Nanobody mutations at the surface of an 8-oxo-dGTP diphosphatase

The surface this nanobody covered on its target, an 8-oxo-dGTP diphosphatase from Pseudomonadota, combined strands bearing aromatic and aliphatic side chains with loops that mixed charged and nonpolar residues. All structures and outcomes here were computed predictions, with no experiment behind any verdict.

Target sequence: MTTKPTEVVVAVAFDKDGRFLMTSRPEGKVYAGYWEFPGGKVEAGETLEEALVREMKEELGVQVTDCREVYSTVFTYPHATVHLHFQHCRLNPEELKCLEGQTYRFCTLEDLPHPILPATEPVLAQVTARK

Starting nanobody: QVQLQESGGGLVQAGGSLRLSCAASGRTDSIPLMGWYRQAPGKEREFVATIDIRGYTSYADSVKGRFTISRDNAKNTVYLQMNSLKPEDTAVYYCAAADAHAPIVGKDFDPMEYWGQGTQVTVSS

Modelled complex:
Amino acid sequence: MTTKPTEVVVAVAFDKDGRFLMTSRPEGKVYAGYWEFPGGKVEAGETLEEALVREMKEELGVQVTDCREVYSTVFTYPHATVHLHFQHCRLNPEELKCLEGQTYRFCTLEDLPHPILPATEPVLAQVTARK
Amino acid sequence: QVQLQESGGGLVQAGGSLRLSCAASGRTDSIPLMGWYRQAPGKEREFVATIDIRGYTSYADSVKGRFTISRDNAKNTVYLQMNSLKPEDTAVYYCAAADAHAPIVGKDFDPMEYWGQGTQVTVSS
Repeated sequence: MTTKPTEVVVAVAFDKDGRFLMTSRPEGKVYAGYWEFPGGKVEAGETLEEALVREMKEELGVQVTDCREVYSTVFTYPHATVHLHFQHCRLNPEELKCLEGQTYRFCTLEDLPHPILPATEPVLAQVTARK
Repeated sequence: QVQLQESGGGLVQAGGSLRLSCAASGRTDSIPLMGWYRQAPGKEREFVATIDIRGYTSYADSVKGRFTISRDNAKNTVYLQMNSLKPEDTAVYYCAAADAHAPIVGKDFDPMEYWGQGTQVTVSS
């Protein structure tokens, strides 16, 4: 029916110490308790940065800055195609509010929470690498 | 192509137990994510439980402590042990499965790629 990709932004947000933010999916939902990067669909008329800023404000109450795409990939489901845009950004941890029942943690590759979403786990090293 | 076949549904009195099974066919390797969803008449299909290939589980709040999901990786089969059943558990129960690399698109995205035809569970008072 449709072959147009759904555009999605994924936030890889760092604190001042270079740790990246992960959030745990709220109870009662698919993958409840699994850790992920926050993000969401790009809405009509938005740039990728606008979508990332909006999603981070909606989910976590935080203003992100210095947004830059570092990786993108396309995944095809049987009935949909998704184009994921991993964006590095910065935030002030003191501003965080878990507005959707999630929890959060600032992580390193050596100190990861478990379990992590299966789609996220294989790309962690690539998407969190800083130049 | 993955095909999913549920079994084990039926009629049970409140407080009783049922065990659902779902066998996957169409591939020989272990499926990374398997789970159960349910749909009551007039309601949207809702998440019940998932289990990944490593054995990590997630449950809906309404079933936590009463239902147990398990799997046999060699048979690509997932099970749902349903204890302390209530009339509100009455629904068609669907088996679902997904690949390990399927991304999650936002907080309400459902990752499941393959679905069974469903099995009816009816809990009488």

Numbering is sequential along each chain and follows no antibody scheme. Initially, the nanobody's CDR3 reached from target F75, Y77 and L84 across to target K29 and E100. CDR1 met target Y31, CDR2 met target A32, Y34 and P115, and framework F47 lay against target G28, K29 and V30. Each design was made from, and compared with, the best one so far, called the template.

H101S/A102M/F109D, all in CDR3, was predicted to improve binding and became the template. S101 only grazed the target, as histidine had, while M102 kept target Y77 but lost F75. D109 gave up phenylalanine's packing on target Y77 and lay near target K41. That charge pairing may have helped, but the contacts did not really explain the gain.

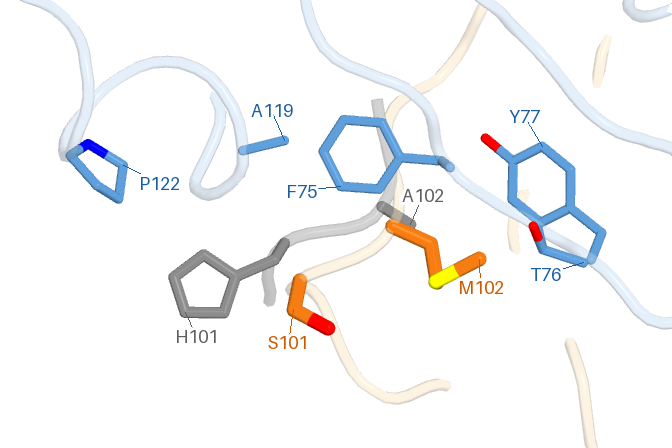
A102M and H101S near target F75, Y77 and A119, with old side chains gray, new ones orange and target residues blue. These views use one predicted model apiece and draw its polar contacts as dashes; the text counts only contacts that most of the models share.

A100V/V105F/K107Y came out behind in the prediction. Within CDR3, V100 lost the packing on target P118, F105 left target V8, K41 and V82 for E36, and Y107 exchanged salt bridges to target E59 and E100 for packing on Y77. Added bulk and a lost positive charge may both have contributed to the accompanying shift in pose.

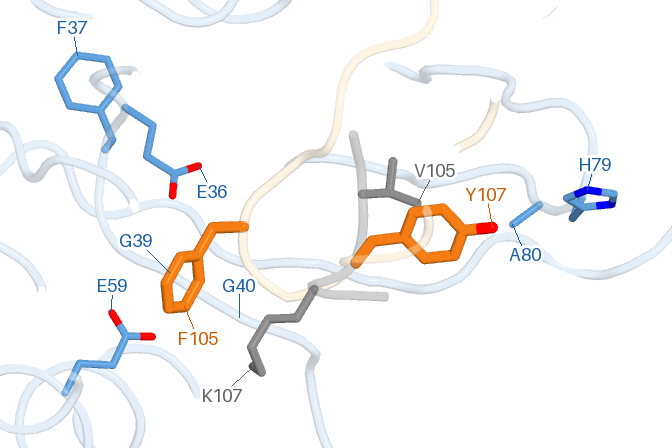
V105F and K107Y near target E36, F37 and E59, with the old binder superimposed on the new pose.

With L33D/P103R/I104L, the modelled interface deteriorated sharply. D33 in CDR1 added a hydrogen bond to target Y31, but R103 in CDR3 lost proline's contacts with target F75, Y77, L84 and A119, and L104 came away from target Y31. The binder moved and lost salt bridges. Arginine was probably ill suited to proline's largely nonpolar niche.

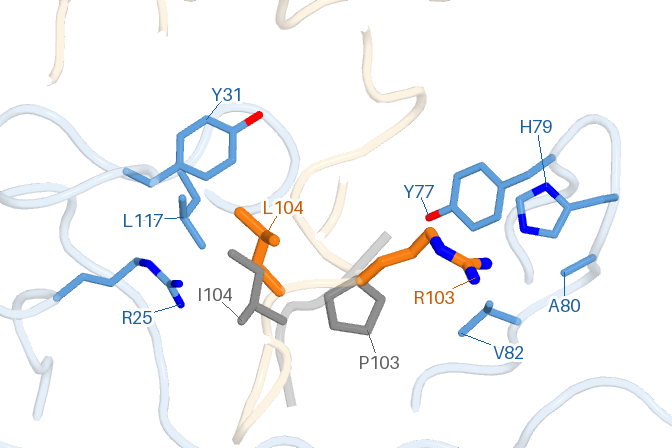
P103R and I104L near target Y31, Y77 and L117, with the old binder overlaid on the new pose.

L33V/A100F/K107H was expected to hurt considerably. V33 still met target Y31, but F100 lost alanine's contact with target P118, suggesting little room there. H107 hydrogen-bonded to target E100, yet the mostly neutral histidine formed neither of lysine's salt bridges.

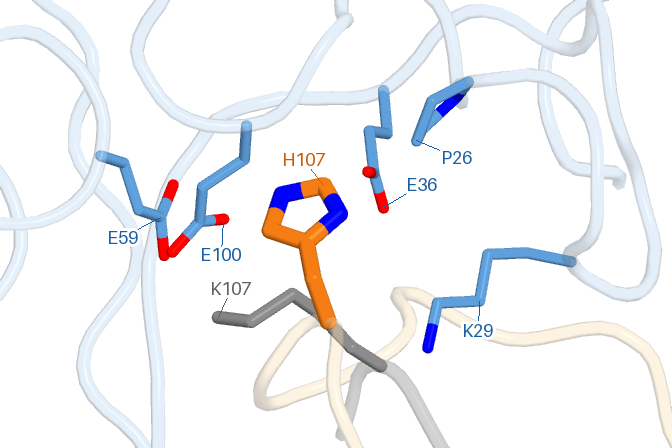
K107H beside target K29, E59 and E100.

P32Y/V105A/D109F left predicted binding about the same, and the template stayed. In CDR1, Y32 reached target Y31 and P118, where proline had made no lasting contact, and F109 regained target Y77. The smaller A105 kept target V82 but lost V8 and K41, so gains and losses may have cancelled.

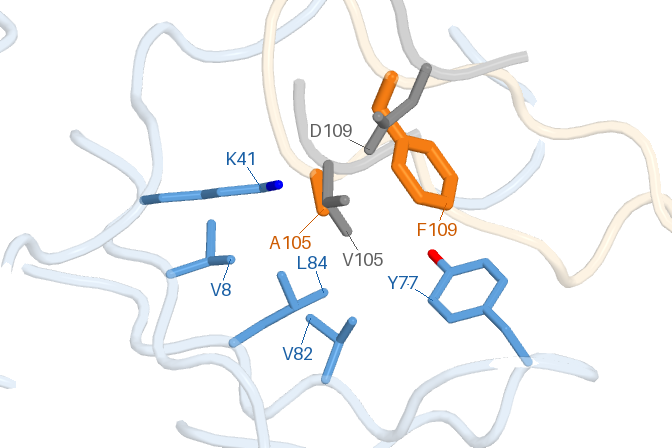
V105A and D109F with target V8, K41, Y77 and V82.

Y56K/S58M/D110V came out far behind in the prediction. In the template's CDR2, Y56 had rested on target Y34 and P115, and S58 had hydrogen-bonded to the backbone of target A32, while D110 in CDR3 was peripheral. The mutant could not be placed reliably, so blaming the lost ring or hydroxyl remained an inference.

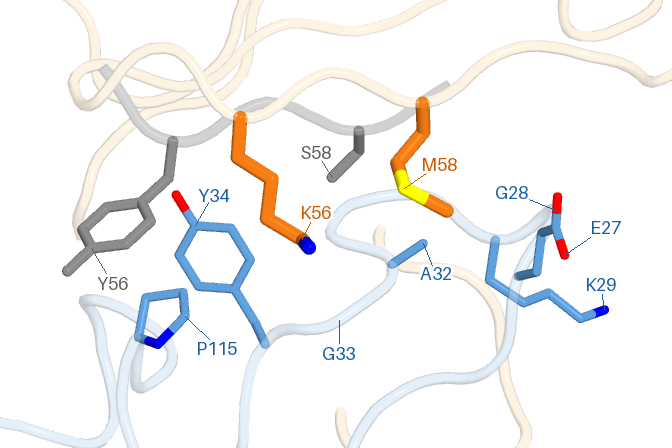
S58M and Y56K with target A32, Y34 and P115.

Y56W/P103R/D109L was predicted to impair binding severely. It replaced the tyrosine lying on target Y34 and P115, the proline against target F75, Y77 and L84, and a lightly engaged aspartate. No dependable pose emerged, leaving no new contacts to interpret.

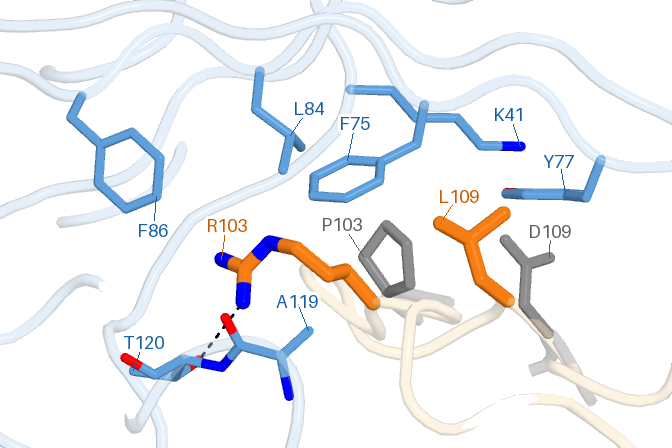
P103R and D109L with target K41, F75, Y77 and L84.

The modelled interaction got weaker with P103M/V105L/K107Q. M103 left proline's site for target Y31, L105 moved from valine's partners to target V10, and neutral Q107 lost the salt bridges to target E59 and E100. Keeping binder positions 103 and 105 hydrophobic was apparently not enough to preserve the loop's fit.

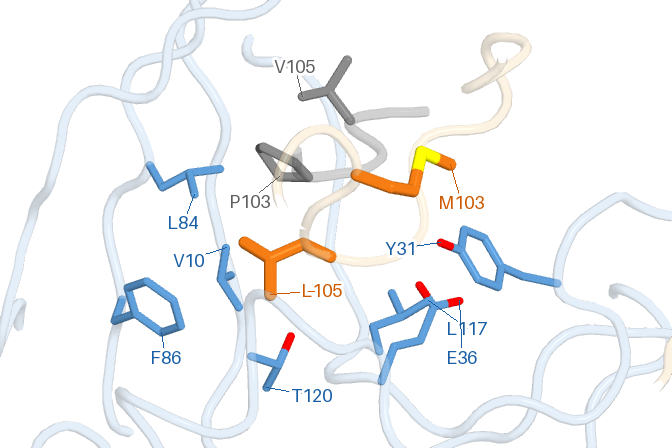
V105L and P103M near target V10, Y31 and L84, with the old binder superimposed on the new pose.

P32Y/S101H/M102A was predicted to improve binding greatly and became the template. Y32 again packed on target Y31 and P118. The other two mutations restored the starting H101 and A102, both now against target F75, whereas serine had hardly touched the target and methionine had met its Y77. Binder A100 gained a backbone hydrogen bond to target A119, and I104 gained packing on target V30 and L117. Since an earlier design containing P32Y had made no headway, the benefit plausibly depended on the accompanying CDR3.

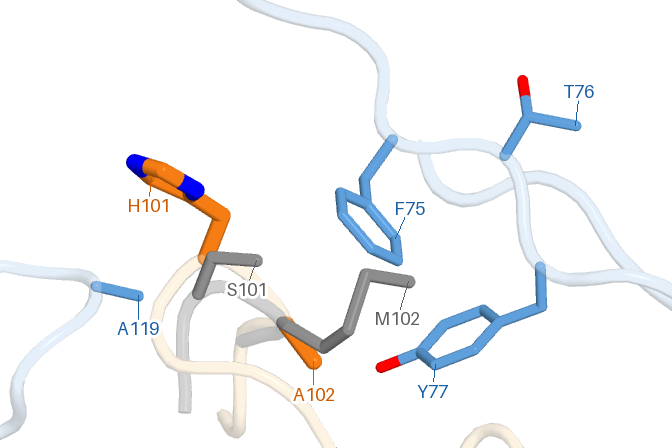
M102A and S101H beside target F75, Y77 and A119.

P103F/D109F/E113W made the modelled interaction much weaker. All three CDR3 aromatics found more partners: F103 added target F86, A119 and T120, F109 packed around target V8 and Y77, and W113 added target P78. Framework F47, however, lost target K29 and V30. Bulk on one side may have pried the other side loose.

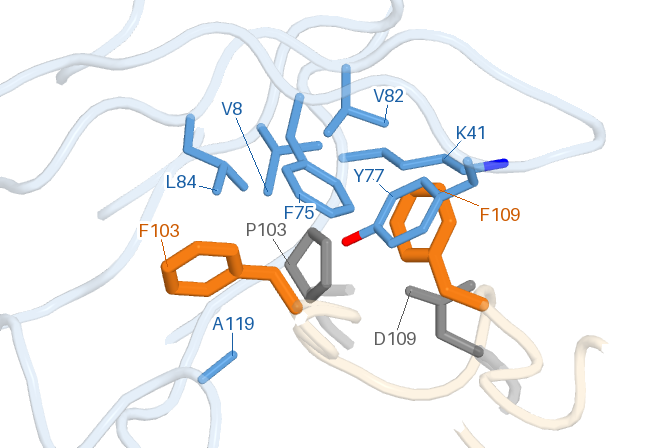
P103F and D109F among target V8, F75, Y77 and L84.

Y32R/D52G/K107R fell far behind in the prediction. R32 lost the packing on target Y31 and P118, and G52 in CDR2 lost aspartate's hydrogen bond to target Y34. R107 retained the salt bridge to target E100, making the other two mutations likelier causes, although neither was tested alone.

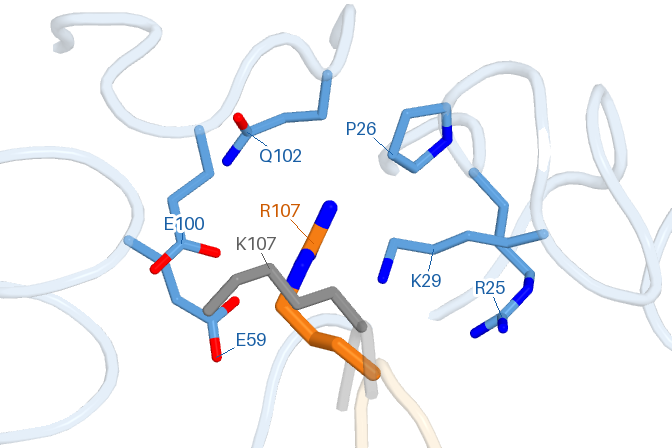
K107R beside target R25, P26 and E100.

The modelled interface deteriorated markedly with S58N/H101L/V105P. N58 preserved the bond to target A32 and L101 added target Y77 to F75, but P105 left target V8 and G39 for V10. The pose changed, and binder F47 came off its target loop. Proline's constrained backbone may have redirected CDR3.

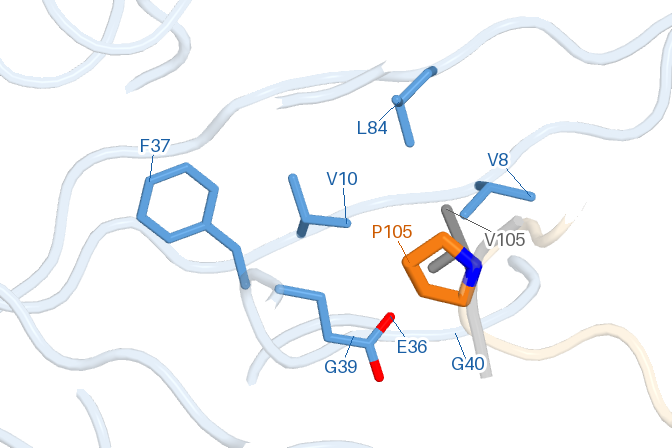
V105P with target V8, V10 and G39.

Y56H/S58N/I104F was expected to hurt badly. The smaller H56 only brushed target Y34 and P115, and N58 bonded to the backbone of target K29 instead of A32. F104 kept target L117 but lost R25, V30 and Y31, and CDR3's backbone bonds to target R25 disappeared. A flat ring seemed a poor substitute for branched isoleucine.

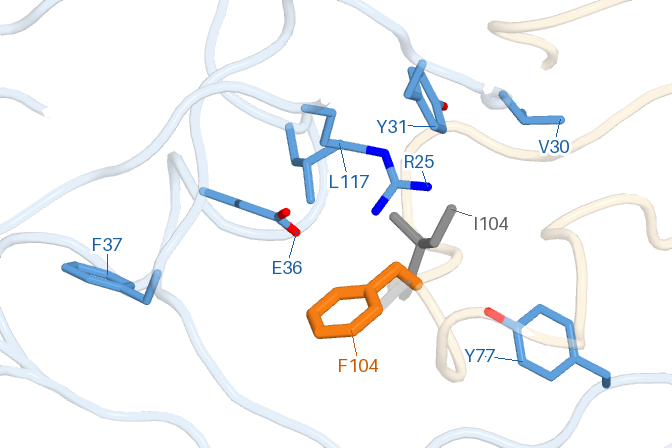
I104F among target R25, V30, Y31 and L117.

For T50V/S58V/P103L, the modelled interaction got far weaker. V50 in CDR2 gained packing on target V30, but V58 had no hydroxyl to bond with target A32. L103 left target F75, Y77 and L84 for Y31 and P118 as the binder shifted. Extra hydrophobicity apparently could not replace those specific contacts.

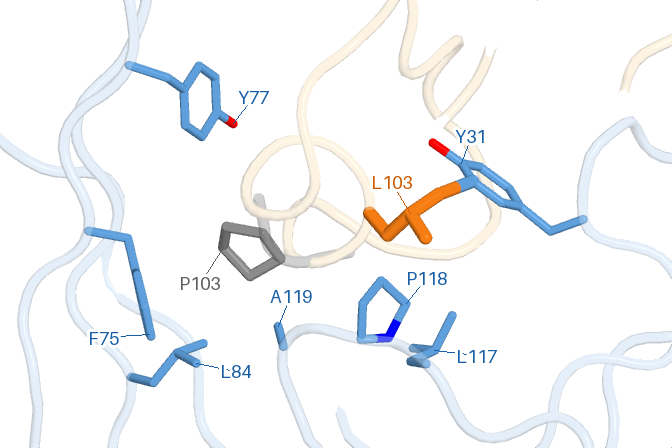
P103L with target Y31, F75, L84 and P118.

Y32L/L33F/Y59N was predicted to impair binding substantially. L32 kept target P118 but lost Y31, F33 spread from target Y31 onto Y34 and P118, and CDR2 position 59 stayed marginal. The binder moved, losing backbone bonds to target A119 and Y77, perhaps because the repacked CDR1 displaced CDR3.

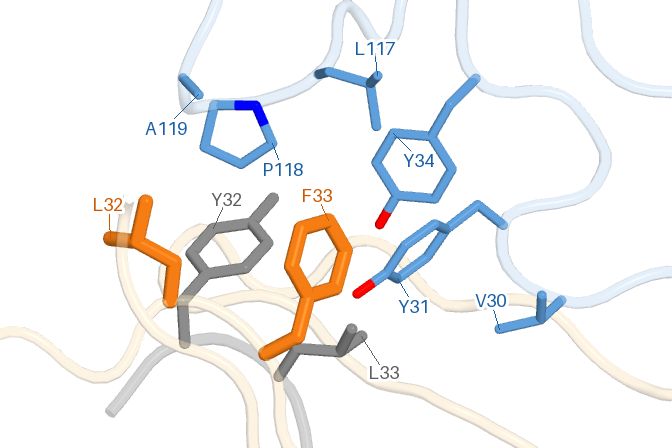
L33F and Y32L beside target Y31, Y34 and P118.

L33I/A102L/D108G came out well behind the template in the prediction, by a large margin. I33 still packed on target Y31, but L102 lost target F75 and G108 lost the salt bridge to target K29. Binder A100 also lost its backbone bond to target A119. The larger leucine or the more flexible glycine could have unsettled CDR3.

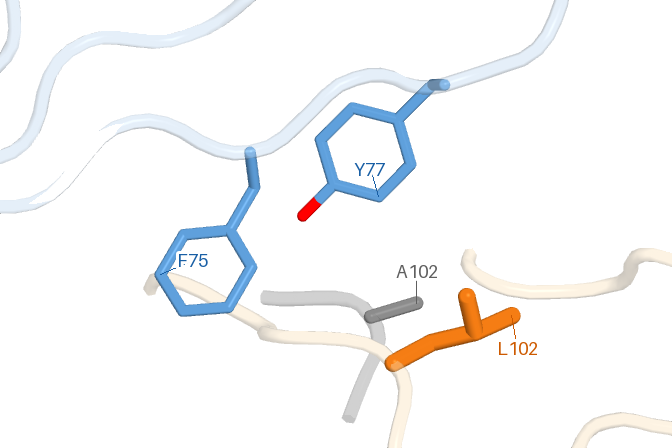
A102L beside target F75 and Y77.

With P103W/I104E/E113F, the modelled interface deteriorated greatly. W103 packed broadly but lacked proline's backbone bond to target Y77, E104 lost isoleucine's packing, and F113 exchanged target F75 for P78. The pose shifted and framework contacts loosened, plausibly reflecting both excess bulk and a charge introduced at a nonpolar site.

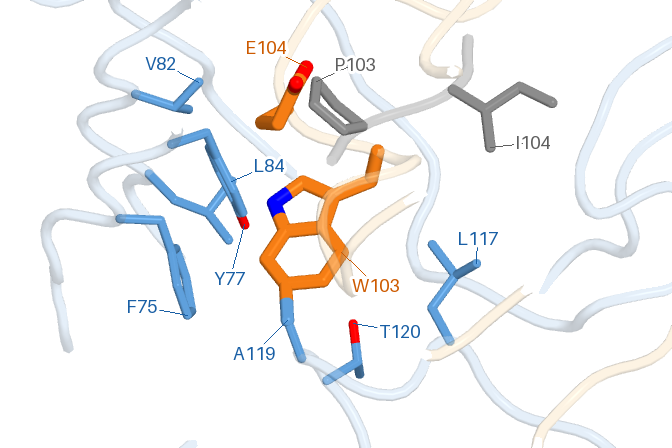
P103W and I104E near target F75, Y77, L84 and L117, with the old binder overlaid on the new pose.

Y56V/I104E/G106Q was expected to hurt severely. V56 still met target Y34 and P115, but E104 retained only target L117, and Q106 lost glycine's backbone bond to target R25. Burying a carboxylate was probably costly, and this stretch of CDR3 may have needed glycine's conformational freedom.

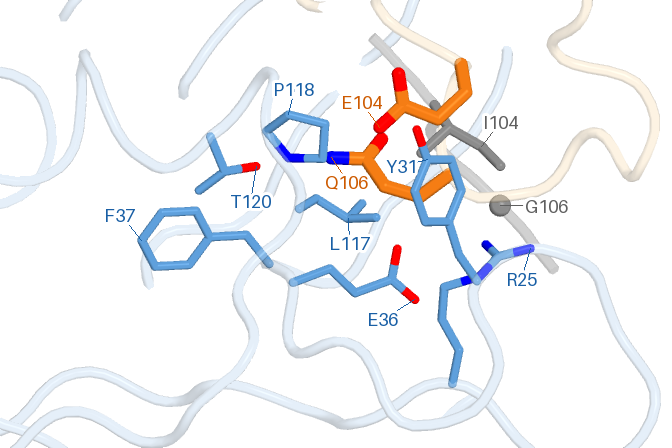
I104E and G106Q with target R25, Y31, E36 and L117.

The best design overall was the one produced by P32Y/S101H/M102A. With its two reversions, it differed from the start only by P32Y/F109D, yet it came out far ahead in the prediction and had a confidently modelled interface.

Final nanobody: QVQLQESGGGLVQAGGSLRLSCAASGRTDSIYLMGWYRQAPGKEREFVATIDIRGYTSYADSVKGRFTISRDNAKNTVYLQMNSLKPEDTAVYYCAAADAHAPIVGKDDDPMEYWGQGTQVTVSS

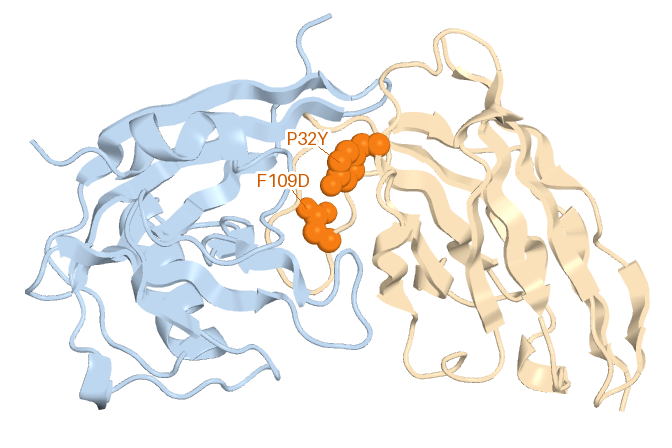
The whole final complex, with the target pale blue, the binder pale orange and side chains that differ from the start as orange spheres.

Because mutations came in groups, preferences at single positions remained inferences. The predictions favored a compact CDR3, with small A100 against target P118 and A119, H101 and A102 on target F75, and P103 at target F75, Y77 and L84. Branched aliphatic I104 and V105 covered the regions around target Y31 and V8, respectively, and G106 offered its backbone to target R25. Complementary charges followed, with positive K107 at target E100 and negative D108 at target K29.

Elsewhere, the predictions favored aromatic Y32 on target Y31 and P118, aromatic Y56 on target Y34 and P115, and short hydrogen-bonding side chains at D52 and S58, with framework F47 and K64 holding the target loop from E27 to V30. They argued against replacing binder P103, placing charge at 103 or 104, enlarging the small CDR3 residues, or neutralizing the salt bridges. Extra local packing was a poor trade when it cost backbone hydrogen bonds or the framework's grip.